Student: The target is a CGNR zinc finger domain-containing protein from Streptomyces.

Target sequence: MDATSSVSSLAAPSTAPPVPRSAWTLIEIANSRELSIRPDLLAAPADAVGLFGELALLPAPGRSDEAALDEVRTFRALLNRLLVDHDDTDAWTALNTLSRQAVLNVDFAPGGTVLTAAPGADRPLTRLVIHLHRTVNDGTWSRIRLCANEECSAAFYDTTRSRTQRWHSYADCGNKSNVAAHRSRTRAARTG

Starting minibinder sequence: MKKFRVRVKLKDGSVVELEATYVHIDDKALNDIVLWDADGYRKPLRIFLRSEIKSIEIEEFEA

The predicted pose of the binder on its target:
């Protein structure tokens, strides 16, 4: 038995990761768009190759090209629309159209179903569709939210038991928003 | 606390050695290995595609 064949049985963690891998991948893609102080990380293939490598979206020794990048940009745009409004029916319809280009097989196993890329179809879009499928099916999709600070709007994973987290970082965004709201209420009370 | 010393030889000849608190293998859909240091940040420390790996060794140890 080589080390690779027994790794999963040895992977009993001392601590569990706080964000599921698939949700984290979607968050990183959502946040790759231009933000206030961060450029669009998918602006050029050279920039995108680094991100795709870090997220393991490149399936083998291959290179991202402009067509693969355009697919991911389209996925990202739809993902961000859905993070604004999880019930955006038109965005779901467009996402379903896009996901049909990601040719997938369904494998059944005692522990549940698994989506796999069809032979020759393993590319960044396909991997993103698999991540989204996992996130929706395991019930963690609703925990991916946008920061309530409109100047931030970064996607984050809500780890709270009641799914009530509003900001990706309370120190950076939540405190600023609460202070601003307090000042506004205080001014209105003085003038009223 | 239990940790894992992970030594990866990649097909390009490079060797990566990392310590992780959590190791996950996706041997079906994504065919990759994800390493976390849960004490550091709420994100993966490193992800390896299994197709880029020549060999991998994982040793559990008490830190």
């Amino acid at each position: 038995m080589d080390a690779t064949s027994s790794v999963s049985s040895l992977a009993a963690p001392s601590t569990a990761p706080p964000v599921p891998r698939s949700a984290w991948t979607l968050i990183e893609i959502a946040n790759s768009r231009e933000l206030s102080i961060r450029p669009d990380l998918l602006a050029a293939p050279a920039d995108a190759v680094g991100l795709f490598g870090e997220l393991a979206l490149l399936p083998a020794p291959g290179r991202s090209d402009e067509a693969a990048l355009d697919e991911v940009r389209t996925f990202r745009a739809l993902l961000n629309r859905l993070l604004v409004d999880h019930d955006d029916t038109d965005a779901w319809t467009a996402l379903n159209t896009l996901s049909r280009q990601a040719v997938l097989n369904v494998d059944f196993a005692p522990g549940g179903t698994v989506l796999t890329a069809a032979p020759g179809a393993d590319r960044p879009l396909t991997r993103l569709v698999i991540h989204l499928h996992r996130t929706v099916n395991d019930g963690t999709w609703s925990r991916i939210r946008l920061c309530a600070n409109e100047e931030c709007s970064a996607a984050f994973y809500d780890t709270t038991r009641s799914r009530t987290q509003r900001w990706h970082s309370y120190a950076d965004c939540g405190n600023k928003s609460n202070v601003a709201a307090h000042r506004s209420r205080t001014r209105a009370a003085r003038t009223g | 606390m239990k940790k894992f010393r992970v030594r990866v030889k990649l097909k390009d000849g490079s060797v990566v050695e990392l310590e992780a608190t959590y190791v996950h293998i996706d041997d079906k859909a994504l065919n990759d290995i994800v390493l976390w240091d849960a004490d550091g940040y709420r994100k993966p420390l490193r992800i390896f595609l299994r197709s880029e790996i020549k060999s991998i060794e994982i040793e559990e140890f008490e830190a």

Tutor: All structures and outcomes here are computed predictions, not measurements.

Student: Would you expect p.Leu30Phe, p.Asp32Ser and p.Pro44Gly together to loosen the binder's hold?

Tutor: Yes, the predicted hold loosens greatly, and no reliable bound arrangement emerges. Originally, Leu30 nestles against the target's Arg127, Ile130, His131 and Arg134, Asp32 forms a salt bridge with target Arg21, and Pro44 rests on target Trp24. Serine lacks the charge and glycine the ring, but no single substitution can be blamed. The starting design remains the current lead.

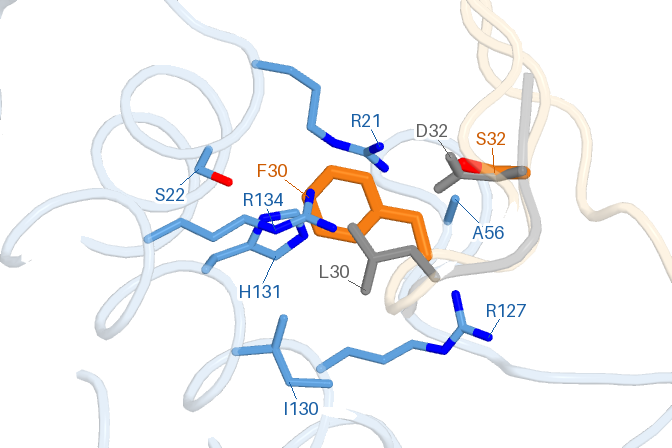
Substitutions p.Leu30Phe and p.Asp32Ser overlaid on the earlier pose, with old side chains gray, new ones orange and target residues, including Arg21 and Arg127, blue. These views use one predicted model apiece and draw its polar contacts as dashes; the description keeps to bonds found in a majority of the models.

Student: Is the design with p.Lys28Met and p.Leu49Met a stronger binder than the current lead?

Tutor: No, it is predicted to be about equivalent, so neither is kept. Met28 settles against target Val114, which lysine only grazes. Met49 retains the target's Ala56 and Pro59 while trading Leu58 for Arg127, and binder Ile47 loses target Leu55. Gains and losses may cancel.

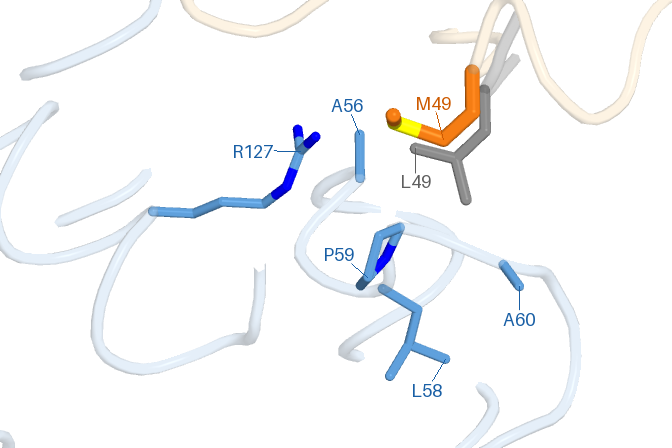
Substitution p.Leu49Met beside target Ala56, Leu58, Pro59 and Arg127.

Student: How would you tag p.Phe4Leu: better, worse or tie?

Tutor: Better, by prediction, and it becomes the current lead. The contacts don't explain why. Phe4, in the binder's first strand, only brushes target Leu10 and Ala12, Leu4 makes no lasting contact, and binder Ile25 loses target Val7.

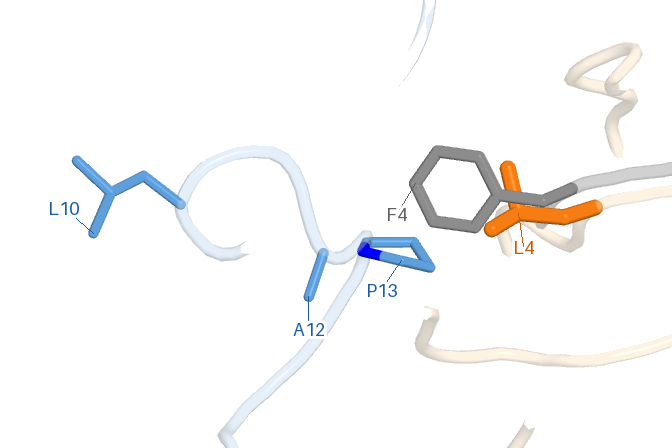
Substitution p.Phe4Leu near target Leu10, Ala12 and Pro13.

Student: Hypothetically, would p.Asp32Glu make binding worse or better?

Tutor: Neither, in the model, so Asp32 stays. Both acids form the salt bridge from the third strand to target Arg21, suggesting that this pairing tolerates a longer side chain.

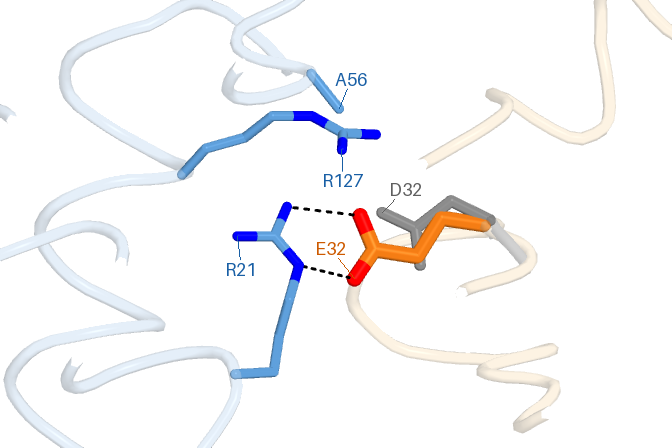
Substitution p.Asp32Glu with target Arg21, Ala56 and Arg127.

Student: Would p.Thr21Ser hurt how the binder sticks?

Tutor: Yes, it's predicted to hurt, and Thr21 stays. Serine loses threonine's faint contact with target Ala12 and Pro13. Binder Tyr41 also loses target Pro17, although Ile25 regains target Val7. Threonine's branched side chain may better support the second strand.

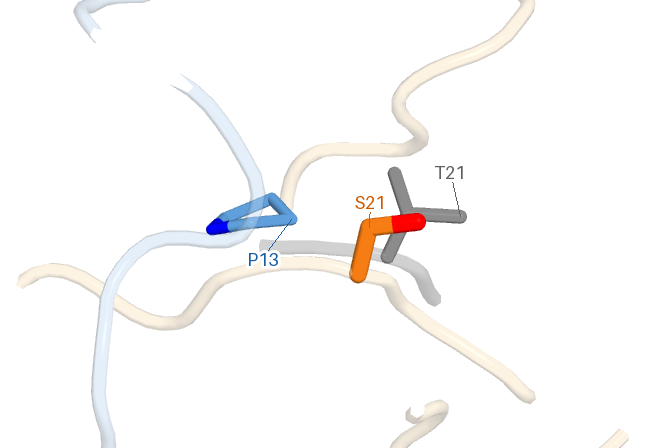
Substitution p.Thr21Ser near target Pro13.

Student: Is binding preserved with p.Lys28Phe?

Tutor: No, predicted binding falls sharply, so Lys28 stays. Both side chains lie against target Val114, and binder Ile25 and Ile56 even gain contact with target Val7, so the contacts leave the drop unexplained. Perhaps this loop accommodates flexible lysine or methionine more easily than a rigid ring.

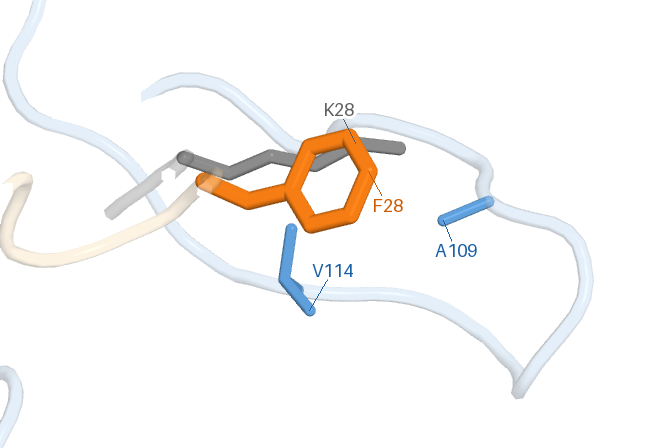
Substitution p.Lys28Phe beside target Ala109 and Val114.

Student: Should p.Leu30Ala with p.Leu49Val loosen the hold?

Tutor: Yes, drastically in the prediction, which finds no convincing way to dock it. In the current lead, which stands, Leu30 covers target Arg127 and Ile130, while Leu49 meets target Ala56, Pro59, Ala60 and Pro61. Shortening both probably strips nonpolar contact from two patches, though their shares can't be separated.

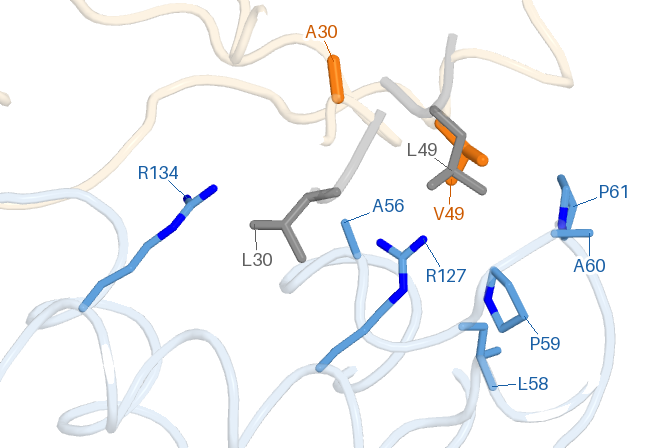
Substitutions p.Leu30Ala and p.Leu49Val overlaid on the earlier pose, near target Ala56, Pro59 and Arg127.

Student: Do p.Leu4Phe, p.Leu49Pro and p.Lys54Ala together make a stronger binder?

Tutor: No, a weaker one is predicted, and none is kept. Pro49 reaches only target Leu58, giving up leucine's broader patch, and proline suits strands poorly. Binder Tyr41 also loses target Pro17. Positions 4 and 54 have no stable contact before or after, but restoring Phe4 undoes an earlier gain, so proline may not act alone.

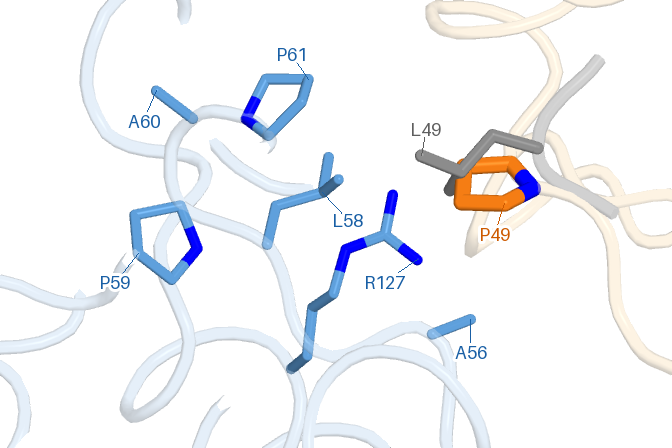
Substitution p.Leu49Pro beside target Ala56 and Leu58 through Pro61.

Student: Better, worse or tie for p.Leu30Asn?

Tutor: Far worse, as modelled, with no dependable binding pose, so Leu30 stays. Leucine lies against target Ile130 and Arg127, and its backbone hydrogen-bonds to that arginine. Asparagine is similar in size but polar, so this lone substitution suggests that leucine's greasy side chain anchors the loop.

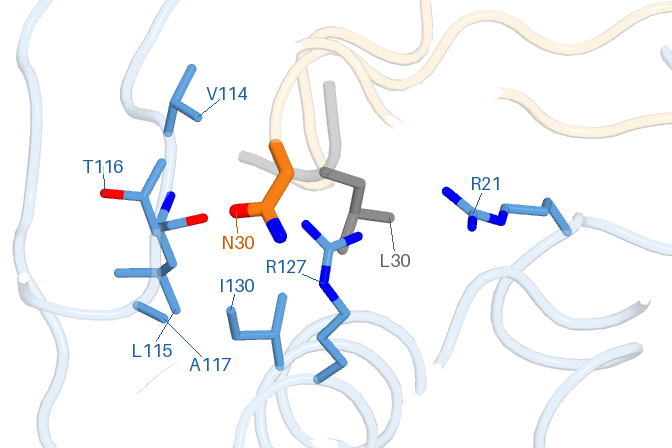
Substitution p.Leu30Asn near target Val114, Arg127 and Ile130.

Student: Would p.Asp39Pro with p.Arg50Ile make binding worse or better?

Tutor: Better, the prediction says, and this becomes the current lead. Neither loop position holds a contact before or after, while binder Ile47 loses target Arg21 and Leu49 loses target Pro59. Proline might stiffen its loop, but the contacts offer no explanation, and neither substitution can claim the credit.

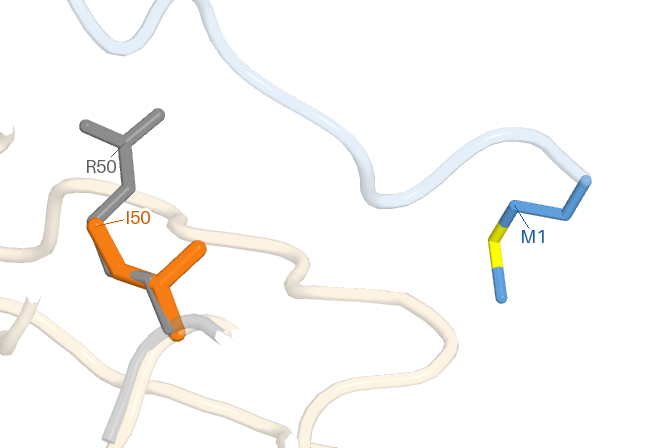
Substitution p.Arg50Ile near target Met1.

Student: Would p.Lys54Ala alone hurt binding?

Tutor: No, likely no real effect is the prediction, and Lys54 stays. Neither residue at this fifth-strand position engages the target consistently. Elsewhere, binder Tyr22 gains target Ala16 and Arg42 gains target Val19, while Lys28 loses target Val114.

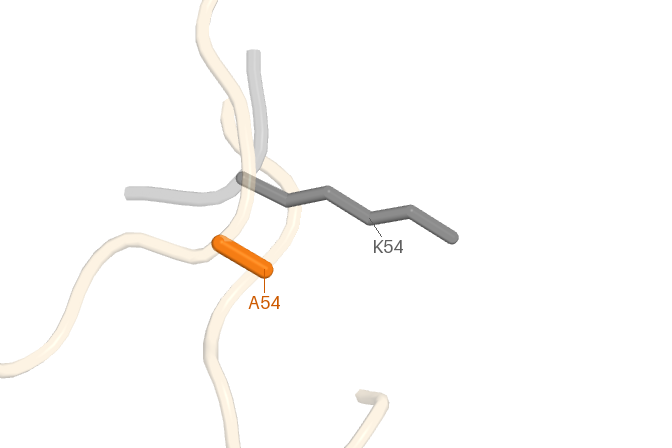
Substitution p.Lys54Ala, with no target residue close enough to draw.

Student: Does binding hold up with p.Lys28Asp, p.Arg42Ser and p.Ser51Met?

Tutor: No, computed binding is reduced, and the current lead stands. Asp28 still meets target Val114, Ser42 skims target Val19 and Trp24 as arginine does, and Met51 rests on target Ala60 where serine only grazes Pro59. Together they make the binder more negative, which might matter, but the contacts identify no culprit.

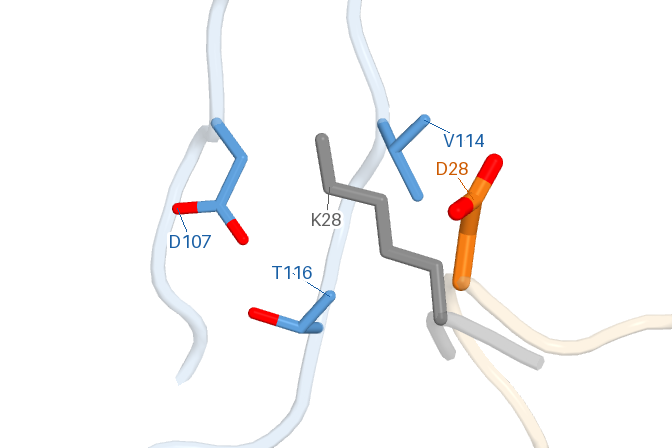
Substitution p.Lys28Asp near target Asp107, Val114 and Thr116.

Student: Would you expect p.Tyr22Ser, p.Val23Trp and p.Ala29Val to loosen the hold?

Tutor: Yes, the modelled hold loosens, so all are dropped. Ser22 gives up tyrosine's stacking against target Pro13 and Pro17. Trp23 exchanges target Leu10 for Val7, Ala12 and Pro13, adding a backbone hydrogen bond to Ser14. Val29 presses on target Val114 and Ile130, but the binder shifts and its Leu30 loses Ile130. The new contacts apparently don't repay the disruption.

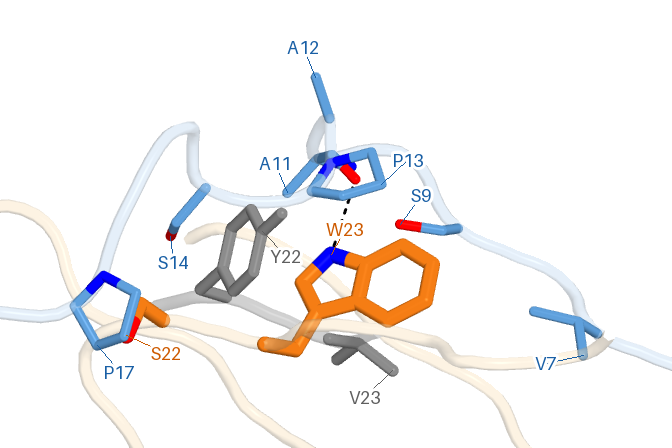
Substitutions p.Tyr22Ser and p.Val23Trp near target Val7, Pro13, Ser14 and Pro17.

Student: Is the p.Leu4Tyr design stronger than the current lead?

Tutor: No, it is computed to be about equal, and Leu4 stays. Neither side chain keeps a contact with the target. Since tyrosine is tolerated, leucine's earlier advantage over phenylalanine is hard to attribute simply to size.

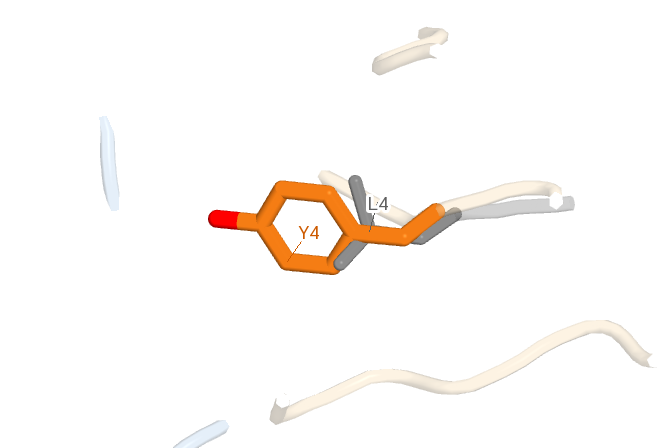
Substitution p.Leu4Tyr, with no target residue close enough to draw.

Student: What tag would you give p.His24Glu, p.Lys28Gln and p.Ile58Asn together?

Tutor: Better, as predicted binding goes, and all are kept. Unlike histidine, Glu24 brushes target Pro17 and Arg21, where its negative charge may help. Gln28 preserves the contact with target Val114, and Asn58 meets target Leu10 instead of Val7. Binder Tyr22 gains target Thr15 and Ala16, and Ile33 picks up target Val7. The gain belongs to the combination.

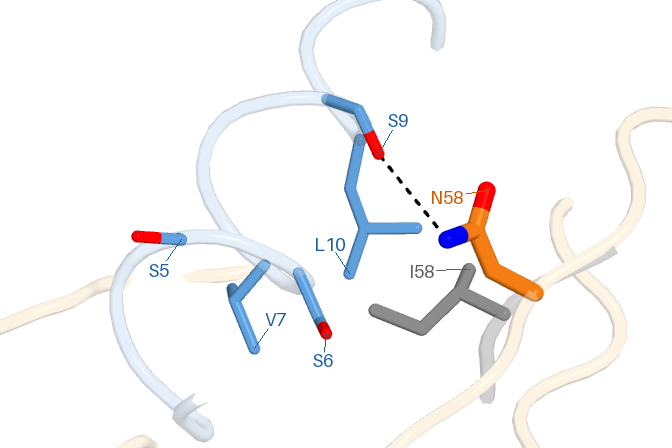
Substitution p.Ile58Asn near target Ser6, Val7 and Leu10.

Student: Which design is best overall?

Tutor: That one, carrying p.Phe4Leu, p.His24Glu, p.Lys28Gln, p.Asp39Pro, p.Arg50Ile and p.Ile58Asn. Its interface is confidently modelled, and it is predicted to bind far better than the start.

Final sequence: MKKLRVRVKLKDGSVVELEATYVEIDDQALNDIVLWDAPGYRKPLRIFLISEIKSIENEEFEA

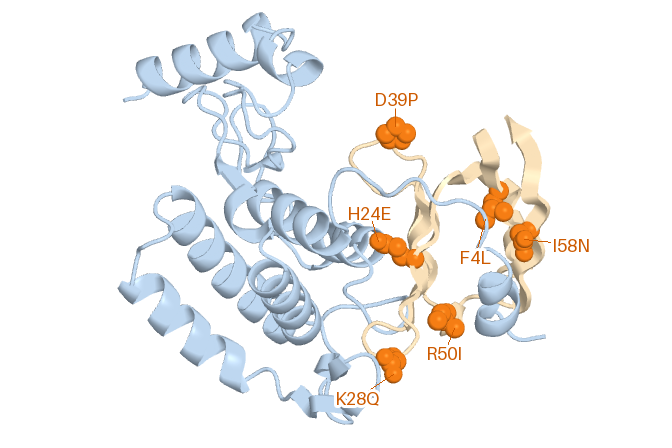
The whole final complex, with the target pale blue, the binder pale orange and changed side chains as orange spheres.

Student: So what does this target want from a binder?

Tutor: The predictions favor Leu30 against target Arg127 and Ile130, either acid at position 32 facing target Arg21, and a sizeable nonpolar residue at 49 along target Pro59 to Pro61. Flexible side chains suit position 28, beside target Val114.

The final model also pairs binder Asp26 with target Arg134, sets aromatic Tyr22 and Trp36 on target Pro17, and places Pro44 and Ile47 against target Trp24. Binder Ile25, Ile33 and Ile56 cover target Val7, while Leu4 and Val23 meet target Leu10. Most of these are never varied individually.

The predictions argue against asparagine at 30, phenylalanine at 28 and serine at 21. Designs that shorten Leu30, Leu49 or Tyr22 alongside other substitutions also fare poorly, and extra contacts alone don't guarantee better predicted binding.